Biochemist: D103 on the target stands out to me. It sits in a loop with D101, D104 and E105, so a binder meets a dense patch of negative charge there. The target is an isoprenyl transferase from Myxococcota, and the binder is a nanobody. Numbering is sequential along each chain, not an antibody scheme.
Target sequence: MNERTLPRHIAIILDGNGRWATSRGLPRTKGHESGVHKVRLAARACHERKIPVLTVYAFSAANWSRPAEEVDNLMRICREFAEDAHDELVSRGVRVVVVGDIDDEVPTATRKATERLIADTAGGTSMTLALALNYGGRRDMVNAMRAVAAQARAGLLLPEDIDPVSVRRFLSTSELPDADLVIRTGGEQRLSDFLPFEAAFAELFFTETLWPDFSEATLDDALAFYARRQRRFGRTDEQVGRTATTAEIGSI
Starting nanobody: QVQLVESGGGVVQPGRSLRLSCAASGSILGFLLSGWYRQAPGKQRELVASITRNGAYSNYADSVKGRFTISRDNSKNTMYLQMNSLKPEDTAVYYCYALKVSSVGAYDSELYEYWGQGTQVTVSS

In silico complex, binder last:
């Protein structure tokens, strides 16, 4: 694989845990428990392929509307990931960051485990793993806009200097590049409030594979999809303007 | 409710340095923006320096650029202002400031401002 055709930032929406469990006669929490092991697999597979940034949709702000028992289990699973993956992420030099609103709504034990993981991995240089925890993309943009307004009121930013670069500085994703490839498992074909600013130019790979069935082959299929999209956009004006006998971009 | 407690103020000679600390009573990960303001006698409170969550971007008033450095240590829930090459004009009460985000459902947040009690910095011979 040519490194010029690899995405710098992969973002994954982890869907299908519930259907995976219920199709097997299991409680939904068993699907979430099975799926959390795949976060480590995805991180390892990205690390091995030298993908610099992986973002995973660990807990959306909309998930608060789920039954309380499921929310409690999701938060426990997030805490356990931060504890169980800690030594591997440290030893591989993976830097962990959080995007989203770590506030009083997130249980203290989950917040503290996440804080410890961030602190202990802060020196990592081989890859960044971003955990979207209590994340809502539109909410994050509103928070950024309010911070920009506060800077402008203080005289540190002029209204005419507000642009995508200045707004990005206040997003919870501010230290990450834009997403180049968004993967969604579980069959749905929508972003669900995931990185609406940062994925504006991303290639979107949707698969029927349920998250607990995610594999290195699934990742490689998404990477092949991405590479094909990059070749088509790299064609010259001569190639676009020629009469074609096959389904090329210019012949559509 | 978050409490912010400043320390490190004092009386120093021109050209010397001080480091201010601001300890928070809880996690500072939810601080969307934090910083330092100052108020000299007879003047309005002015922003000195600010830093975004995760520390990715810092901003400074023109009068302190190159002399002051803001930072934060999330593991200690503490923000810092390193003040080098102090001048008499830097004499003021320095206040720690934080803008904390608190989620309100899936699509909204409330922003809360928190202030410390202030610490005096006096630069004089």
């Amino acid at each position: 694989m040519n490194e010029r055709t690899l995405p710098r930032h992969i973002a994954i929406i982890l869907d299908g845990n519930g259907r995976w469990a219920t199709s097997r006669g299991l409680p939904r929490t068993k699907g979430h428990e099975s799926g959390v092991h795949k976060v480590r697999l995805a991180a390892r597979a990205c690390h091995e392929r030298k993908i610099p940034v992986l973002t995973v949709y660990a807990f959306s702000a909309a998930n608060w509307s789920r039954p309380a028992e499921e929310v409690d289990n999701l938060m426990r699973i997030c805490r356990e990931f931060a504890e169980d993956a800690h030594d591997e992420l440290v030893s591989r030099g993976v830097r962990v960051v959080v995007v989203g609103d770590i506030d009083d709504e997130v249980p203290t034990a989950t917040r503290k485990a996440t804080e410890r993981l961030i602190a202990d991995t802060a020196g990592g240089t081989s890859m960044t793993l971003a955990l979207a925890l209590n994340y809502g993309g539109r909410r994050d943009m509103v928070n950024a806009m309010r911070a920009v307004a506060a800077q402008a009121r203080a005289g540190l930013l002029l209204p005419e200097d507000i642009d995508p670069v200045s707004v990005r500085r206040f997003l919870s994703t501010s230290e990450l590049p834009d997403a180049d490839l968004v993967i969604r498992t579980g069959g749905e074909q929508r972003l669900s409030d995931f990185l609406p600013f940062e994925a504006a130019f991303a290639e979107l790979f949707f698969t029927e594979t349920l998250w607990p069935d995610f594999s290195e082959a699934t990742l490689d299929d998404a990477l092949a999809f991405y590479a094909r999209r990059q070749r088509r956009f790299g064609r010259t004006d001569e190639q676009v303007g020629r009469t074609a006998t096959t389904a090329e971009i210019g012949s559509i | 409710q978050v409490q912010l407690v400043e320390s490190g103020g004092g009386v120093v000679q021109p050209g010397r340095s001080l480091r201010l600390s601001c300890a928070a009573s809880g996690s500072i990960l939810g601080f969307l923006l934090s910083g330092w303001y100052r108020q000299a006698p007879g003047k309005q409170r002015e922003l000195v320096a600010s830093i975004t969550r995760n520390g990715a971007y810092s901003n400074y008033a023109d009068s302190v650029k190159g002399r002051f450095t803001i930072s934060r240590d999330n593991s200690k829930n503490t923000m810092y202002l390193q003040m080098n090459s102090l001048k008499p004009e830097d004499t003021a009460v320095y206040y720690c400031y934080a803008l904390k985000v608190s989620s309100v459902g899936a699509y909204d947040s409330e922003l809360y401002e928190y202030w410390g009690q202030g610490t005096q910095v006096t630069v004089s011979s």

Structural biologist: One caution first: the structures are computer models, and the changes in binding are computed from those predicted interfaces, not measured. In the starting model, the binder's CDR3 spans the acidic loop and a helix carrying R138, N143 and R146. CDR1 lies near I102, E115, N143 and A147, while CDR2 reaches Q151, F170 and S174. That design is our first reference.

Biochemist: True or false: S27N+G30D+N59T would boost the binder's affinity for the target. The first two are in CDR1, the third in CDR2.

Structural biologist: False; predicted affinity goes down. N27 keeps the hydrogen bond that S27 made to the target's E115. D30 comes near I102 and D103, where G30 only grazed I102. N59 had a hydrogen bond to Q151, and T59 merely brushes that residue. Elsewhere, the binder's E113 gains a salt bridge with R153, but S103 loses its hydrogen bond to N134. A likely reason is the lost bond at 59, perhaps with an added acid beside an acidic loop; the variant can't separate them.

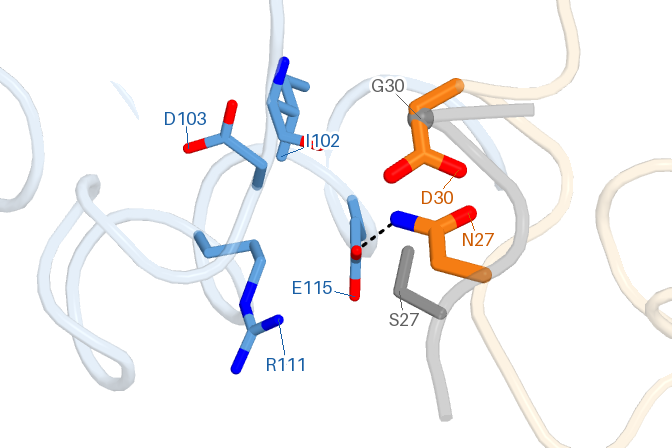
S27N and G30D in CDR1, old side chains gray and new ones orange, with the target's I102, D103, R111 and E115 in blue. Dashes in these pictures mark polar contacts in a single prediction; the text counts only contacts that most of the models share.

Biochemist: I'd be much obliged if you could tell me whether S27R+G30M+Y107P improves the affinity of this binder for the target. That is two CDR1 positions again, plus one in CDR3.

Structural biologist: No, affinity is predicted to drop, and by a large margin. In the reference, S27 bonds to E115, G30 has little contact, and Y107 lies against the target's R138. With all three mutations, the model no longer places the binder reliably, so there are no new contacts to interpret. Proline is a rigid residue and may disturb CDR3, but nothing here isolates it from the other two.

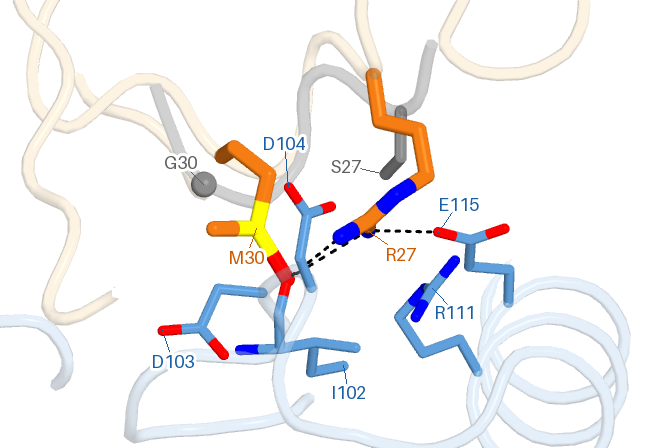
S27R and G30M, with the target's I102, D103, D104, R111 and E115.

Biochemist: For binding to the target, is the L29R+L32I+S102K variant an upgrade or a downgrade? It changes two CDR1 leucines and a CDR3 serine.

Structural biologist: An upgrade, by the predictions, and it becomes the reference. L29 packed against I102 and E115; R29 keeps that packing and adds salt bridges with D103 and E115. I32 holds the same N143 and A147 surface that L32 did. K102 now lies against D104, where S102 had only a glancing contact with D103. The backbone of G30 also gains a hydrogen bond to D103. In exchange, S27 loses its bond to E115, and S103 moves its bonds from D103 to D101. Positive charge facing target acids probably helps, though the three mutations came together.

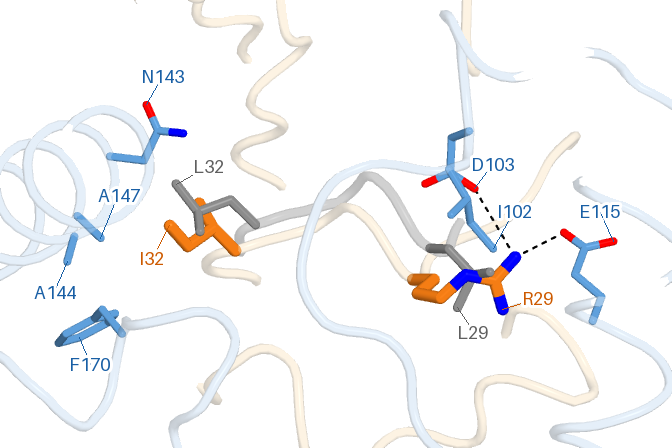
L29R and L32I in CDR1, with the target's I102, D103, E115, N143, A144, A147 and F170.

Biochemist: Does the K100P+V104L variant represent an improvement in binding to the target? Both positions are in CDR3.

Structural biologist: No, a regression, as modelled. K100 formed a salt bridge with the target's D104; P100 instead makes a backbone hydrogen bond to R146. L104 packs on A61 and R139, where V104 just grazed E105. R53 gains a salt bridge with D101, L99 packs on R146, and V101 packs on D101. Against that, K102 leaves D104 and S103 loses both bonds to D101. Losing a positive charge opposite an acid is a plausible cause, but V104L can't be cleared.

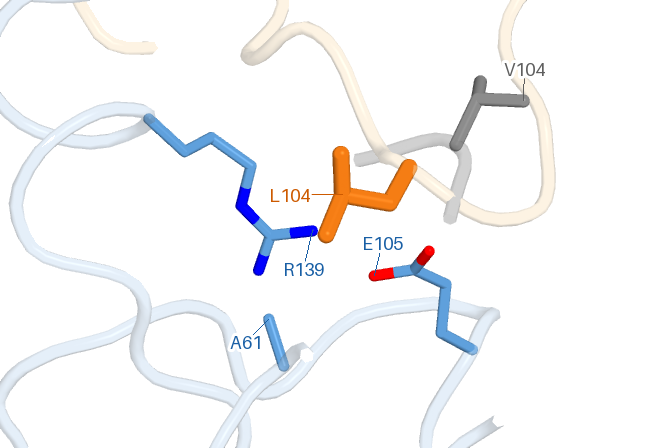
V104L in CDR3, with the target's A61, E105 and R139.

Biochemist: I would appreciate it if you could let me know whether the G30S+L111A substitution tends to improve or spoil binding to the target. One is in CDR1, the other late in CDR3.

Structural biologist: It tends to improve it, according to the model, so both mutations join the reference. S30 keeps the backbone hydrogen bond to D103 and adds one from its side chain. A111 still packs on the target's R146, as the larger L111 did. Nearby, S109 now packs on R139 and hydrogen-bonds to R146. The extra polar contact at 30 may contribute, but the pair can't be split.

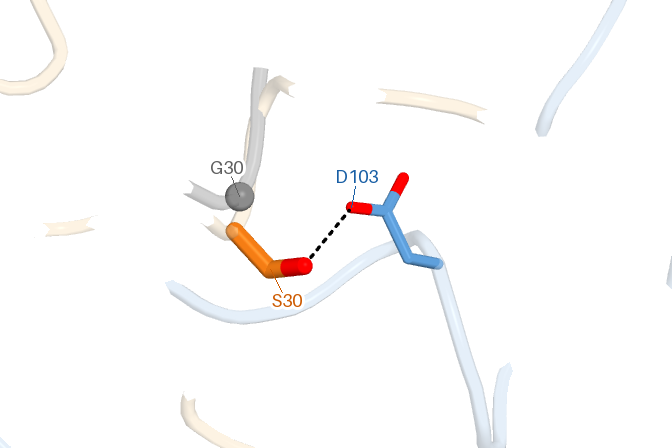
G30S in CDR1, beside the target's D103.

Biochemist: Tell me what I32M+S109Q does to affinity for the target.

Structural biologist: Lowers it, with a large predicted loss. In CDR1, M32 still packs on N143 but gives up A147. In CDR3, S109 had packed on R139 and hydrogen-bonded to N143 and R146, with a further backbone bond to R146. Q109 has none of these and packs on V142 instead. S30 gains packing on D103, while R29 loses its packing on E115. The lost polar contacts around 109 are the likeliest reason, although I32M may share the blame.

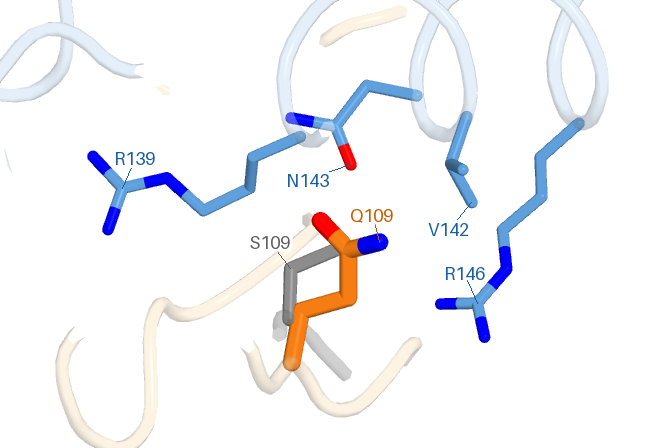
S109Q in CDR3, with the target's R139, V142, N143 and R146.

Biochemist: True or false: I32V+Y57R would boost the binder's affinity for the target. Y57 is in CDR2.

Structural biologist: False; affinity goes far down in the predictions. V32 is smaller than I32 and only skims N143, A147 and F170. Y57 packed its ring on the target's R169, whereas R57 finds no steady partner. Arginine facing arginine puts like charges together, which probably hurts, but this variant alone doesn't tell us how much I32V matters.

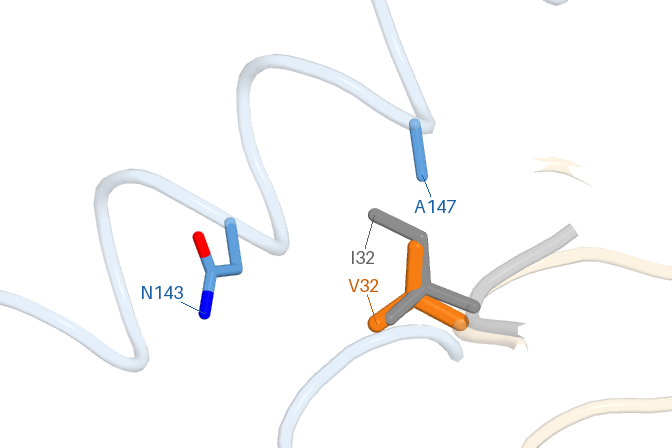
I32V in CDR1, with the target's N143 and A147.

Biochemist: I'd be much obliged if you could tell me whether A56S+V104R improves the affinity of this binder for the target. That is one mutation in CDR2 and one in CDR3.

Structural biologist: Yes, affinity is expected to improve, and this variant is the new reference. A56 had no steady contact; S56 hydrogen-bonds to the target's S174. Position 104 has no steady contact either before or after. The contacts therefore point to the small hydroxyl side chain at 56, though V104R was never tested apart from it.

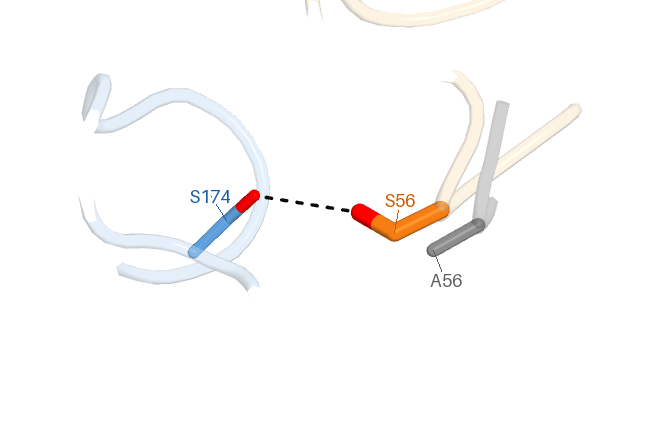
A56S in CDR2, beside the target's S174.

Biochemist: For binding to the target, is the T52V+A106P+Y107D variant an upgrade or a downgrade?

Structural biologist: Neither; a sideways move in the predictions, so the reference stands. In CDR2, V52 packs on F170 just as T52 did. In CDR3, P106 still covers A61 and A62, while D107 hardly meets R138, which Y107 packed against. S103 gains a backbone bond to N134, and R104 packs on W64 and E105, but R53 no longer packs on S172. Gains and losses may simply offset each other.

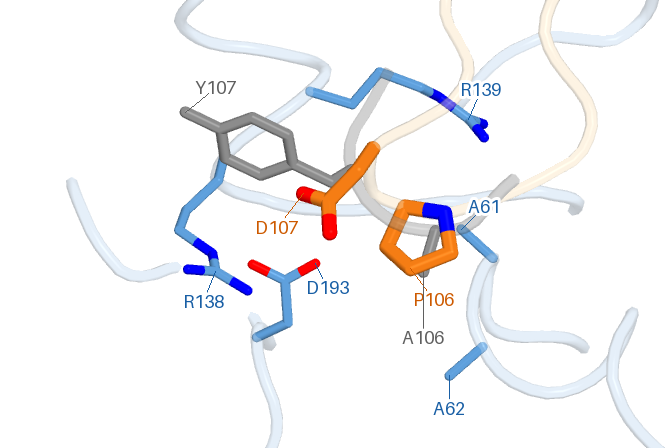
A106P and Y107D in CDR3, with the target's A61, A62, R138, R139 and D193.

Biochemist: Does the T52V+Y107D variant, which leaves A106 alone, represent an improvement in binding to the target?

Structural biologist: No; predicted binding is neither better nor worse. V52 again packs on F170. This time D107 forms a salt bridge with R138, replacing the tyrosine's packing with opposite charge, while L33 loses its packing on Q151. Since the result is level with or without A106P, that proline appears to be tolerated.

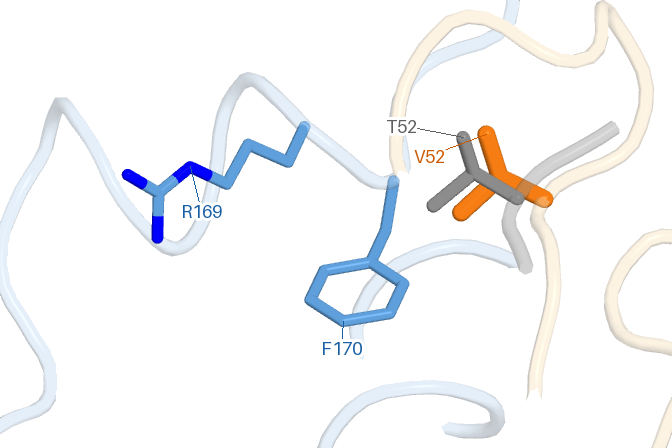
T52V in CDR2, with the target's R169 and F170.

Biochemist: I would appreciate it if you could let me know whether the Y97M+V101N substitution tends to improve or spoil binding to the target. Both are in CDR3.

Structural biologist: It tends to spoil it, and the modelled loss is large. Y97 had only slight contact with A150 and R153, and M97 has none. N101 keeps V101's packing on N143 and even adds a hydrogen bond to D101. K100 gains a salt bridge with D103, R104 packs on E105, and L33 swaps Q151 for F170. S103 and S109 both lose their packing on R139. These contacts don't really account for so large a drop.

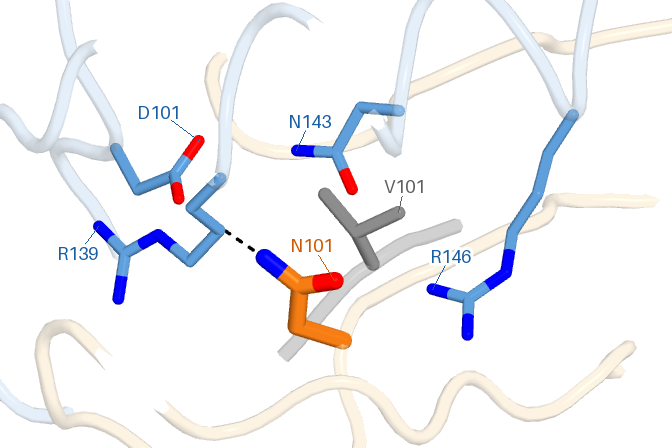
V101N in CDR3, with the target's D101, R139, N143 and R146.

Biochemist: Tell me what I32V+S109M does to affinity for the target.

Structural biologist: Leaves it about unchanged, by prediction. V32 again touches N143, A147 and F170 only lightly. M109 packs on R139 and V142 but gives up S109's hydrogen bonds to N143 and R146. A106 and Y107 also lose their packing on A61, A62 and R138. Meanwhile S103 gains a backbone bond to N134, and R104 both packs on W64 and bonds to it through its backbone. Hydrophobic packing may make up for lost polar contacts. As I32V is tolerated here, Y57R looks the likelier culprit in the earlier I32V variant, although the reference has changed since.

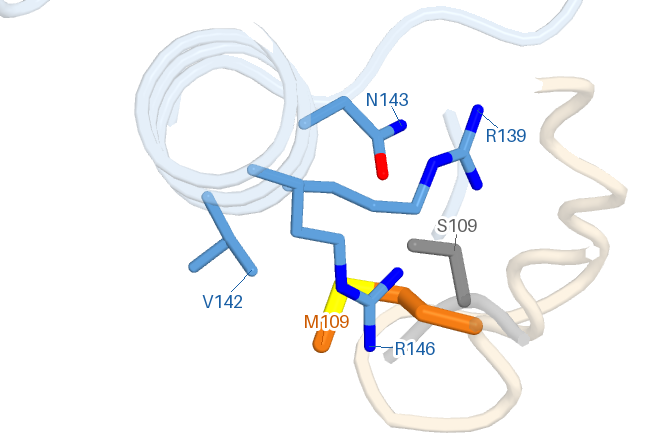
S109M in CDR3, with the target's R139, V142, N143 and R146.

Biochemist: True or false: N54D+K102R would boost the binder's affinity for the target. N54 is in CDR2, and K102 is in CDR3.

Structural biologist: False; affinity goes down in the model. D54 keeps the hydrogen bond to S174 but sits against E175, another acid. R102 packs on D104, where K102 made only light contact with D103 and E105. R29 gains a salt bridge with D103, and T52 packs on R169, yet S56 loses its bond to S174 and N59 its bond to Q151. Repulsion between D54 and E175 is a reasonable suspect.

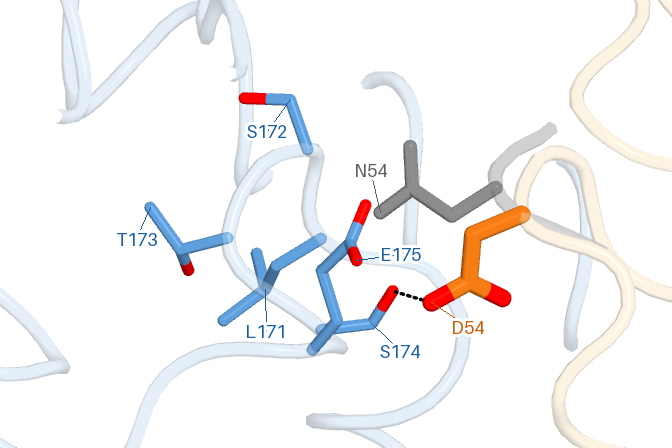
N54D in CDR2, with the target's L171, S172, T173, S174 and E175.

Biochemist: I'd be much obliged if you could tell me whether I32N+E110W+E113Q improves the affinity of this binder for the target. The last two are near the end of CDR3.

Structural biologist: No, affinity is predicted to drop sharply. I32 packs on N143 and A147, E110 just reaches R146, and E113 holds a salt bridge with R153. The variant gives no dependable placement, so its new contacts can't be read. Two changes fit a loss: N32 is polar where a hydrophobic side chain packed, and Q113 lacks the charge for a salt bridge. Their shares are unknown.

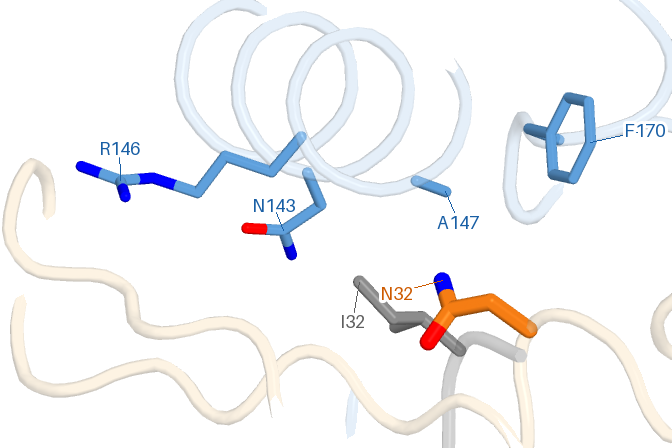
I32N in CDR1, with the target's N143, R146, A147 and F170.

Biochemist: For binding to the target, is the I32Y+L33Y+S50M variant an upgrade or a downgrade? S50 is in CDR2, next to the two CDR1 positions.

Structural biologist: A downgrade, as computed. Y32 hydrogen-bonds to D140 and packs on N143, but leaves A147. Y33 spreads over A147, A150, Q151 and F170, more than L33 covered. M50 packs on F170 and gives up S50's hydrogen bond to Q151. T52 gains packing on R169, while N59 loses its bonds to Q151 and the backbone of L156. The added bulk probably doesn't repay those lost polar contacts.

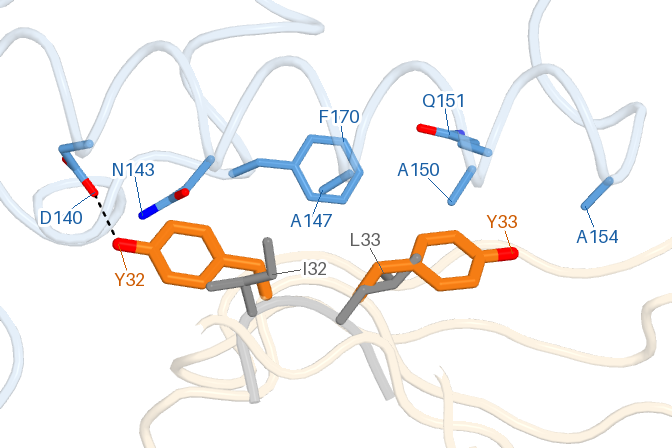
L33Y and I32Y in CDR1, with the target's D140, N143, A147, A150, Q151, A154 and F170.

Biochemist: Which design is best overall, then?

Structural biologist: The reference set by A56S+V104R. It carries L29R, G30S, L32I, A56S, S102K, V104R and L111A, and its predicted affinity is far better than the starting design's.
Best design: QVQLVESGGGVVQPGRSLRLSCAASGSIRSFILSGWYRQAPGKQRELVASITRNGSYSNYADSVKGRFTISRDNSKNTMYLQMNSLKPEDTAVYYCYALKVKSRGAYDSEAYEYWGQGTQVTVSS

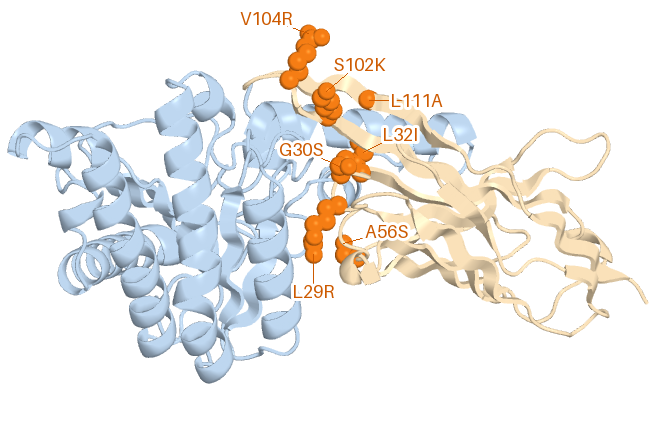
The whole complex, target pale blue and binder pale orange, with the side chains that differ from the start as orange spheres.

Biochemist: So what does this target want from a binder?

Structural biologist: The predictions favor positive charge toward the acidic loop and E115, with R29 the clearest case, and a small polar S30 beside D103. Position 32 suits a compact hydrophobic residue: isoleucine serves well and valine can pass, while methionine, asparagine and tyrosine all appear in losing variants, always in company.

In CDR2, they favor small polar side chains that hydrogen-bond: S50 and N59 to Q151, N54 and S56 to S174. Position 52 accepts threonine or valine against F170. Y57 should stay aromatic over R169, and an acid near E175 is best avoided.

In CDR3, S103 bonds with the acidic loop and N134, and a small residue at 106 covers A61 and A62. Position 107 takes tyrosine or aspartate against R138; proline there came with a collapse, cause unproven. S109 serves R139, N143 and R146; methionine can substitute, but glutamine looks risky. A111 is enough against R146, and E113 is worth keeping for R153. Keeping Y97 and V101 is also prudent, though the contacts don't say why.